Interviewer: An arginine on one strand of our target, a bacterial mRNA interferase, meets a loop and a helix of the starting minibinder.

The target reads: MKEQFDIWLVNLNPARGTEPGKIRPSVIIQTNLLNQVGHPSTLICPITSQISEDENILRVKVDQKETGLDQDSEILVDQIRALDNRRFLEKLGKISKEKALELQEKLKALMDF

The binder starts as: MSPRVRRVEQIFLNGQEEGGYTEEEIRDTAAHFEELFRAKGTPEELREFREMLEEVIERLRAS

Here is the predicted structure of the unmutated complex.
């Protein structure tokens, strides 16, 4: 079952015709209330291995050792989107409690709620 | 437009490494934001959000 703050490999499929979808890790930010009832789409933030040089309120850094990702990466907080559940391919791991709290704070700041 | 609605508009319009949002992604994502505005926002914010969403979808279709 998909749970909040899990990292999944997802198919960011395709604005681009017949090309294969872009397969990337993403962190689930959707509340477990929705995950438990099988909502047909799941809210995520994508993860990139292209690390920014500057401190950025729209990015959360995650370590390879902490997450099981292939390399150190960043969560793209402002690229939040809901994906059809069929796009979720494989669970890779989970972000730490510390990074989950940082992510939640940045989401609140982004949304100004 | 209310600042919170404008912030969501900027999320949908923000460029991305691999391209923009698809219409399906915007509609599915907007359902989550609509519930947030319904639960914690004002009636004016909810109305503005719905109007903003229609404009964003129209821009996407025209591009």
């Amino acid at each position: 079952m998909k749970e909040q703050f899990d990292i999944w490999l997802v198919n960011l499929n395709p604005a681009r015709g017949t090309e294969p979808g872009k397969i990337r890790p993403s962190v689930i930010i959707q509340t477990n209330l929705l995950n438990q009832v099988g909502h047909p789409s799941t809210l995520i933030c994508p993860i990139t291995s292209q690390i920014s040089e500057d401190e950025n309120i729209l990015r959360v850094k995650v370590d390879q050792k902490e997450t099981g990702l292939d390399q150190d990466s960043e969560i793209l907080v402002d690229q939040i989107r809901a994906l059809d559940n069929r796009r979720f391919l494989e669970k890779l791991g989970k972000i730490s409690k510390e990074k989950a709290l940082e992510l939640q704070e940045k989401l609140k700041a982004l949304m100004d709620f | 437009m209310s600042p919170r609605v404008r912030r969501v508009e900027q999320i949908f319009l923000n460029g991305q490494e691999e391209g923009g949002y698809t219409e399906e992604e915007i509609r599915d994502t907007a359902a989550h934001f609509e519930e947030l505005f319904r639960a914690k926002g004002t009636p004016e914010e909810l109305r503005e959000f719905r109007e903003m969403l229609e404009e964003v979808i129209e821009r996407l279709r025209a591009s």

How do the two fit together?

Designer: That arginine is the target's R81. The binder's first two helices and their connecting loop cover a site running from it to the target's nonpolar L110, M111 and F113. All structures and outcomes here are computed, so experiments might tell a different story.

Interviewer: What does G15N+Q16E+T22S do to the binder?

Designer: The modelled interface improves, and this mutant becomes the baseline. In the first helix, G15 only grazes the target's Q79, as does position 16 before and after its swap. In the loop, T22 brushes the target's N13. Neither N15 nor S22 holds a steady contact, so the gain is unexplained and no single swap can take credit.

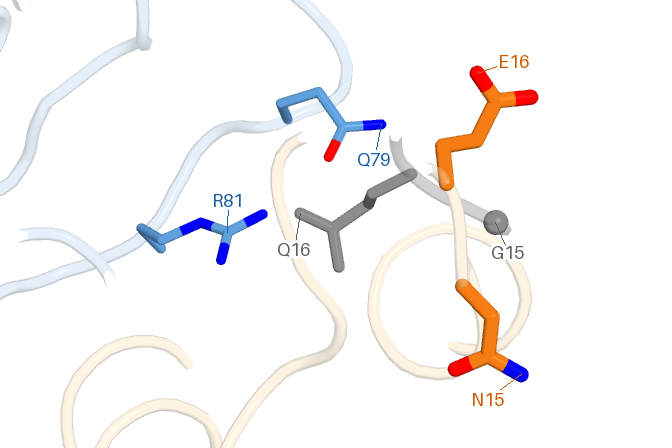
Q16E and G15N near the target's Q79 and R81, with old side chains gray, new ones orange and target residues blue. In every panel, a dashed line is a polar contact in that particular model; the text counts only contacts that most of the models share.

Interviewer: And G20R+F33L+K40R?

Designer: It is expected to be a weaker binder. Loop residue G20 hardly reaches the target's R81, while R20 makes backbone hydrogen bonds to N13, R81 and R87 but brings positive charge near the target's R16. In the second helix, F33 rests against the target's I80 and M111, whereas L33 only skims M111. Position 40 keeps the target's F113. Repulsion or looser packing could be responsible.

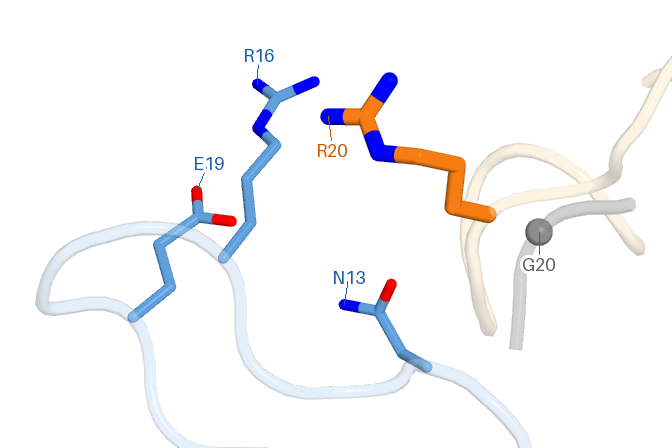
G20R with the target's N13, R16 and E19, the old binder overlaid on the new pose.

Interviewer: What about G19A+E25A+D28E?

Designer: The predicted effect is strongly negative, leaving no reliable placement for the binder. In the baseline, G19's backbone in the loop hydrogen-bonds to the target's R81. In the second helix, E25 forms salt bridges with the target's R81 and R87, and D28 lies against S41. Alanine cannot make those bridges, though any of the swaps may contribute.

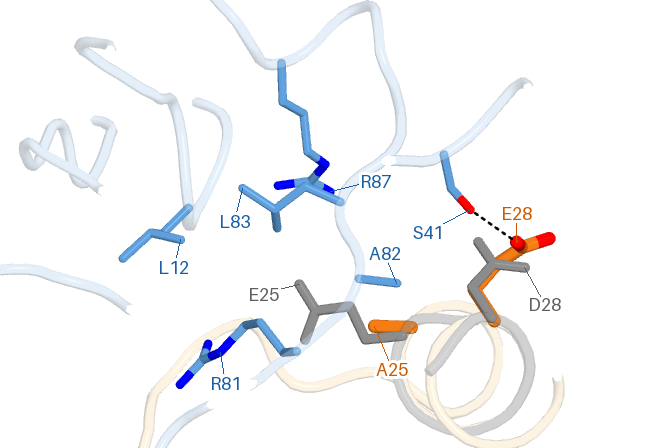
E25A and D28E with the target's S41, R81, R87 and neighbors.

Interviewer: How does E17D fare?

Designer: The modelled interface deteriorates. E17, in the first helix, makes a backbone hydrogen bond to the target's K22. D17 has no lasting contact, and neighboring E18 leaves the target's L76. Aspartate suits helices less than glutamate does, so it may disturb the local backbone.

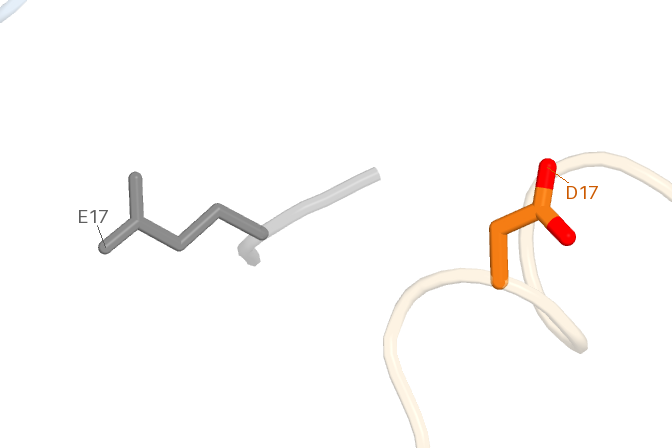
E17D, with the old binder overlaid on the new pose.

Interviewer: Suppose we take R7W+E24V+K40L.

Designer: That is predicted to be severely damaging, with no dependable docking. Baseline R7, in the first helix, leans on the target's L110. In the second, E24 sits near the target's like-charged D84, and K40 against F113. Each swap trades a charge for a hydrophobic group, and their effects cannot be separated.

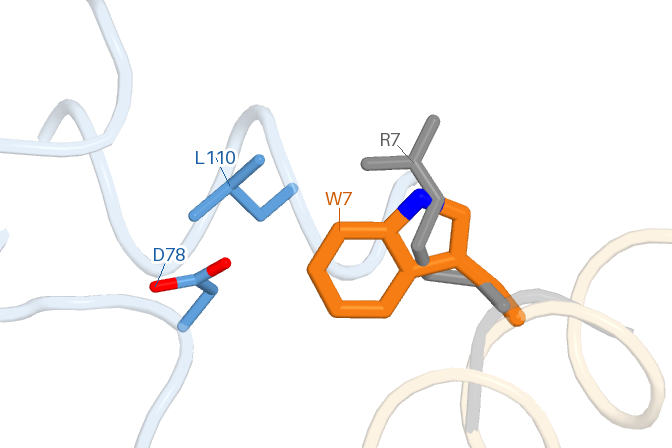
R7W with the target's D78 and L110.

Interviewer: What happens with Y21I in the loop?

Designer: We get what is expected to be a stronger binder, and a new baseline. Y21 hydrogen-bonds to the target's backbone at Q79 and I80 and lies against I80 and R81. I21 keeps only R81, and the pose shifts. The binder's R7 trades L110 for a salt bridge with the target's D112, and its N14 bonds to the target's backbone at D78. The smaller side chain may let the first helix settle better.

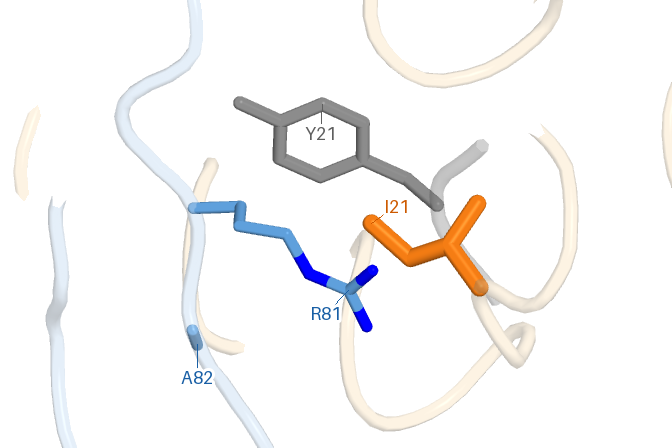
Y21I with the target's R81 and A82, the old binder overlaid on the new pose.

Interviewer: And E54A, in the third helix?

Designer: It is predicted to be tolerated, with essentially no change, so the baseline stays. Neither side chain steadily touches the target, although the binder's R7 loses its packing against the target's D112.

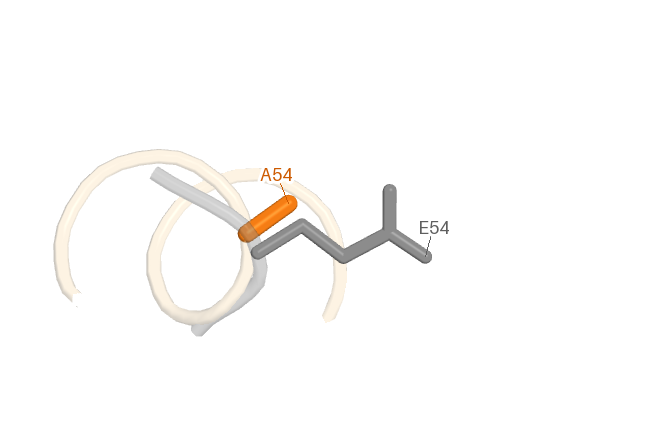
A close-up of the binder's E54A.

Interviewer: What does E25K do?

Designer: The modelled interface deteriorates drastically, and no convincing pose remains. Besides pairing with the target's R81 and R87, E25 nestles against A82 and L83 and hydrogen-bonds to the backbone of D84. Lysine would put a positive charge between those arginines, presumably turning attraction into repulsion.

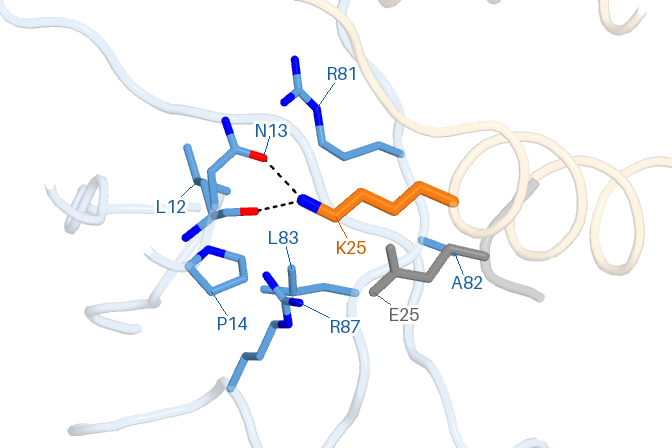
E25K among target residues including R81, L83 and R87.

Interviewer: How about T29I, a helical turn along?

Designer: Its predicted effect is sharply negative, and the binder finds no trustworthy position. T29 sits against the target's R81 and hydrogen-bonds to the backbone of A82. Isoleucine is also branched, but larger and without a hydroxyl, so it probably crowds the strand and leaves that backbone unpartnered.

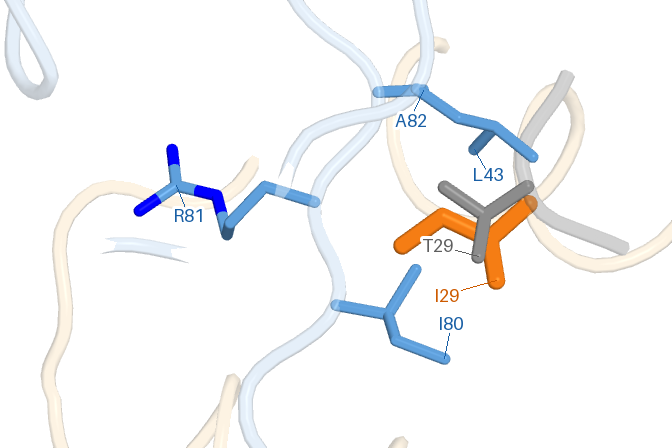
T29I with the target's L43, I80, R81 and A82.

Interviewer: And R4E+E25I+L36Y?

Designer: This is expected to be a far weaker binder, whose placement is uncertain. Baseline R4, early in the first helix, lies along the target's M111, D112 and F113, bonding to D112's backbone. L36, in the second helix, meets M111 and F113. Losing E25's salt bridges is a plausible cause, but an acid near the target's D112 or a bulky ring at binder position 36 could also hurt.

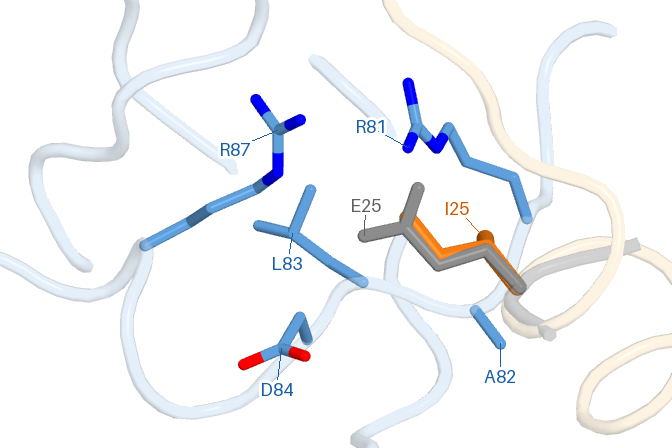
E25I with the target's R81 through D84 and R87, the mutant overlaid on the earlier pose.

Interviewer: What comes of I11G in the first helix?

Designer: It is predicted to be highly damaging. I11 fits against the target's hydrophobic I80 and L110, while glycine merely brushes D78 and Q79. Removing the side chain probably leaves a gap and loosens the helix.

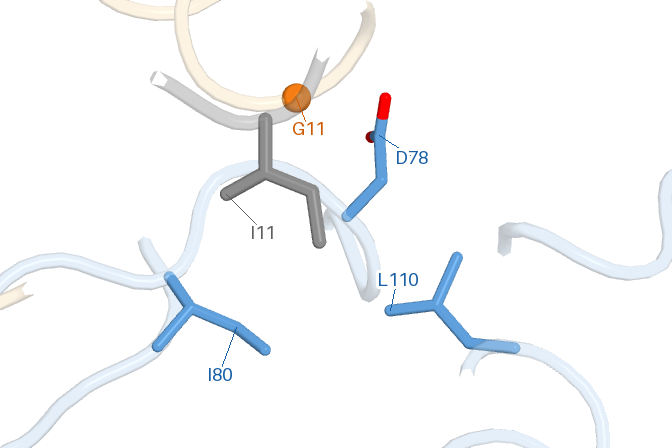
I11G with the target's D78, I80 and L110.

Interviewer: What about D28L?

Designer: The predicted effect is negative. D28 both touches and hydrogen-bonds to the target's S41. Leucine keeps the touch but cannot make the bond, and the binder's E25 loses its packing on the target's A82. A nonpolar group seems ill suited beside this serine.

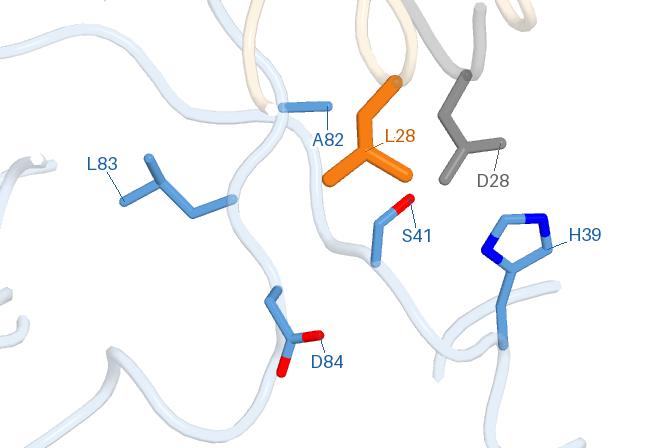
D28L with the target's H39, S41 and A82 through D84.

Interviewer: And I11V?

Designer: That swap is predicted to be advantageous and joins the baseline. Valine retains isoleucine's contacts with the target's I80 and L110 and adds D78. Taken with glycine, this suggests the spot needs a nonpolar side chain, with a compact one fitting more snugly.

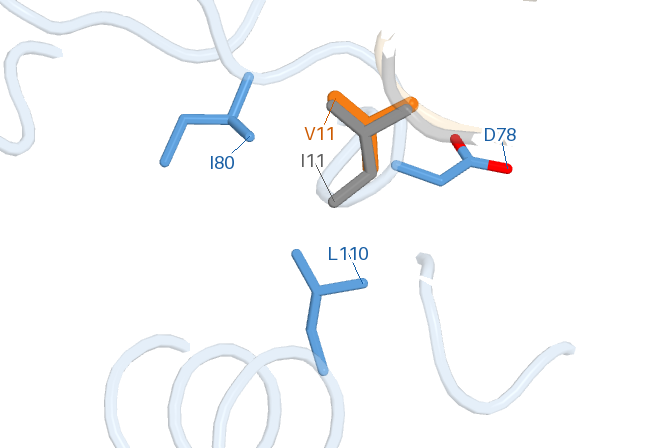
I11V with the target's D78, I80 and L110.

Interviewer: How does E35A, in the second helix, turn out?

Designer: The modelled interface deteriorates markedly. Neither glutamate nor alanine has a persistent target contact here, and the binder's G20 even gains a backbone hydrogen bond to the target's R81. The contacts do not explain the loss.

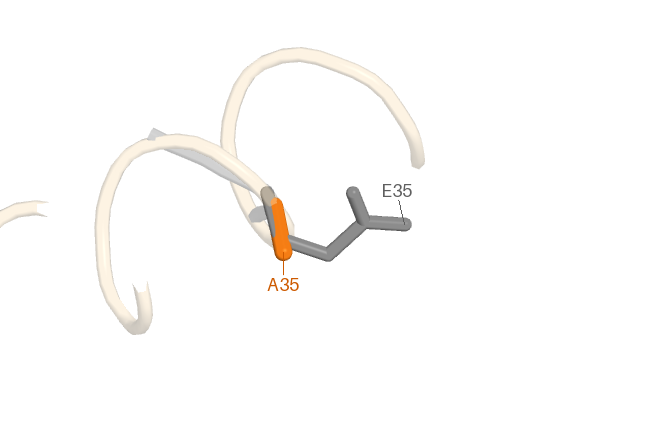
A close-up of the binder's E35A.

Interviewer: What does D28S give?

Designer: A weaker binder is expected. Serine hydrogen-bonds to the target's S41, just as aspartate does, so that bond is apparently not enough. Since leucine also falls short, aspartate's charge or shape may matter.

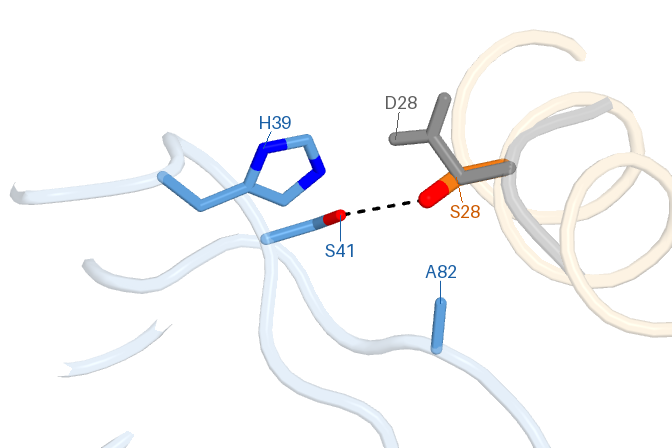
D28S with the target's H39, S41 and A82.

Interviewer: And H32Y, in the second helix?

Designer: It is predicted to be damaging. Histidine rests on the target's L43, and tyrosine keeps that contact while reaching I80 too. The extra contact brings no benefit, perhaps because the larger ring fits awkwardly.

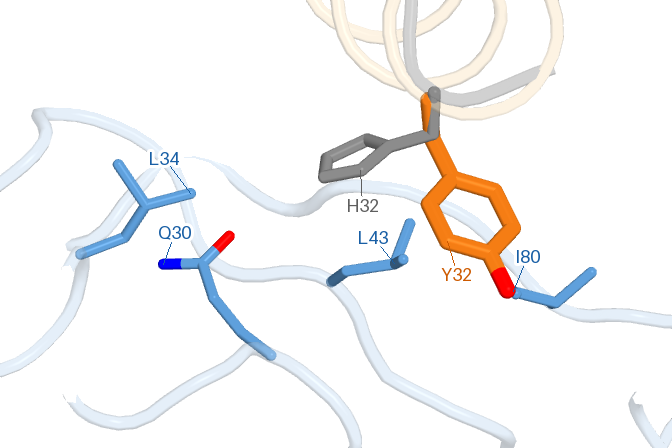
H32Y with the target's Q30, L34, L43 and I80.

Interviewer: What about L36I?

Designer: The predicted effect is about neutral, and the baseline keeps leucine. L36 lies against the target's M111, and isoleucine touches both M111 and F113. This nonpolar patch seems to accept either shape.

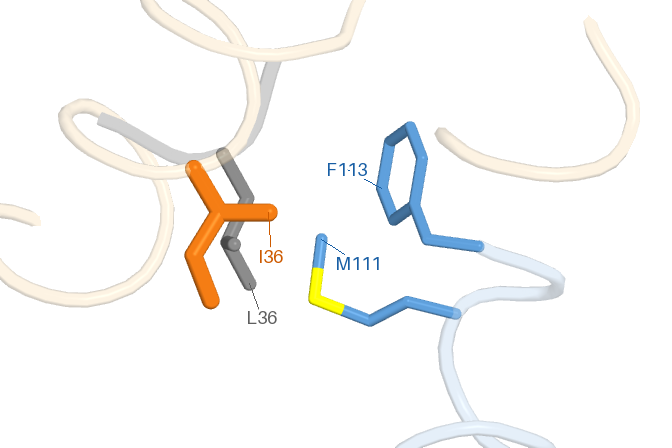
L36I with the target's M111 and F113.

Interviewer: How does E18D fare, at the end of the first helix?

Designer: It is expected to be a much weaker binder. E18 forms a salt bridge with the target's K22. The shorter aspartate keeps only a backbone hydrogen bond there and pairs with the target's R24 and R81 instead. Glutamate's reach to K22 seems to matter more than the new pairings.

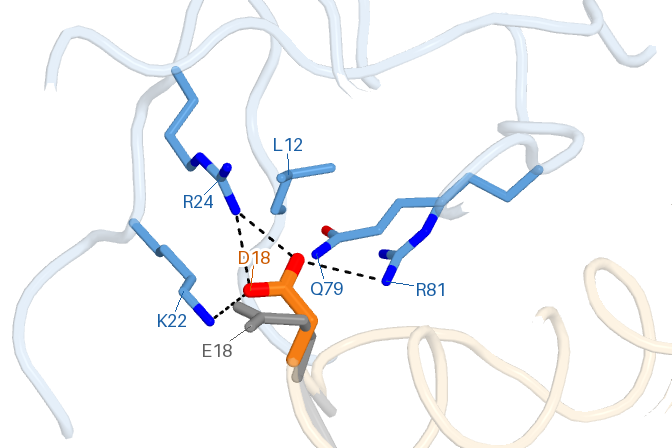
E18D with the target's L12, K22, R24, Q79 and R81.

Interviewer: Which design comes out best overall?

Designer: The one carrying I11V+G15N+Q16E+Y21I+T22S. It is expected to be a far stronger binder than the start, and its modelled pose is confident.

Its sequence is: MSPRVRRVEQVFLNNEEEGGISEEEIRDTAAHFEELFRAKGTPEELREFREMLEEVIERLRAS

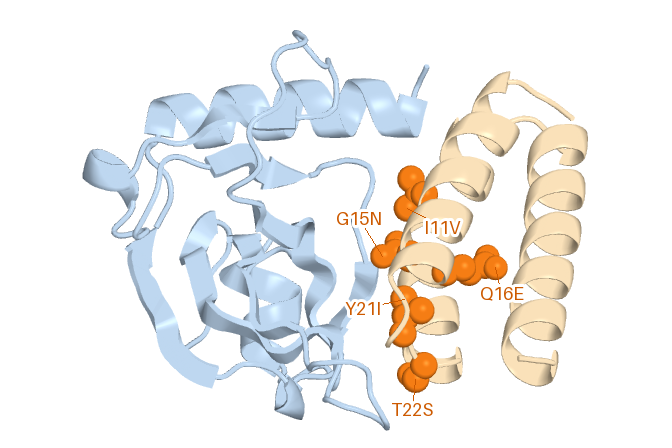
The final complex, with the target pale blue, the binder pale orange and side chains that differ from the start as orange spheres.

Interviewer: So what does this target want from a binder?

Designer: The predictions favor acids facing its basic residues: the binder's E25 between the target's R81 and R87, and a full-length glutamate at 18 for K22. Along the target's strands, they favor a small hydroxyl-bearing T29 for A82's backbone, aspartate at 28 for S41, histidine over tyrosine at 32 against L43, and isoleucine over tyrosine at 21 against R81.

For the target's nonpolar I80, L110 and M111, they favor valine at binder position 11 and leucine or isoleucine at 36. The best design also keeps F33 on that patch, with R4 and R7 at its edge, though those are only changed in combinations.

The predictions argue against positive charge at 25, isoleucine at 29, glycine at 11, and shortening the glutamates at 17, 18 or 35, even though E35 has no steady partner on the target.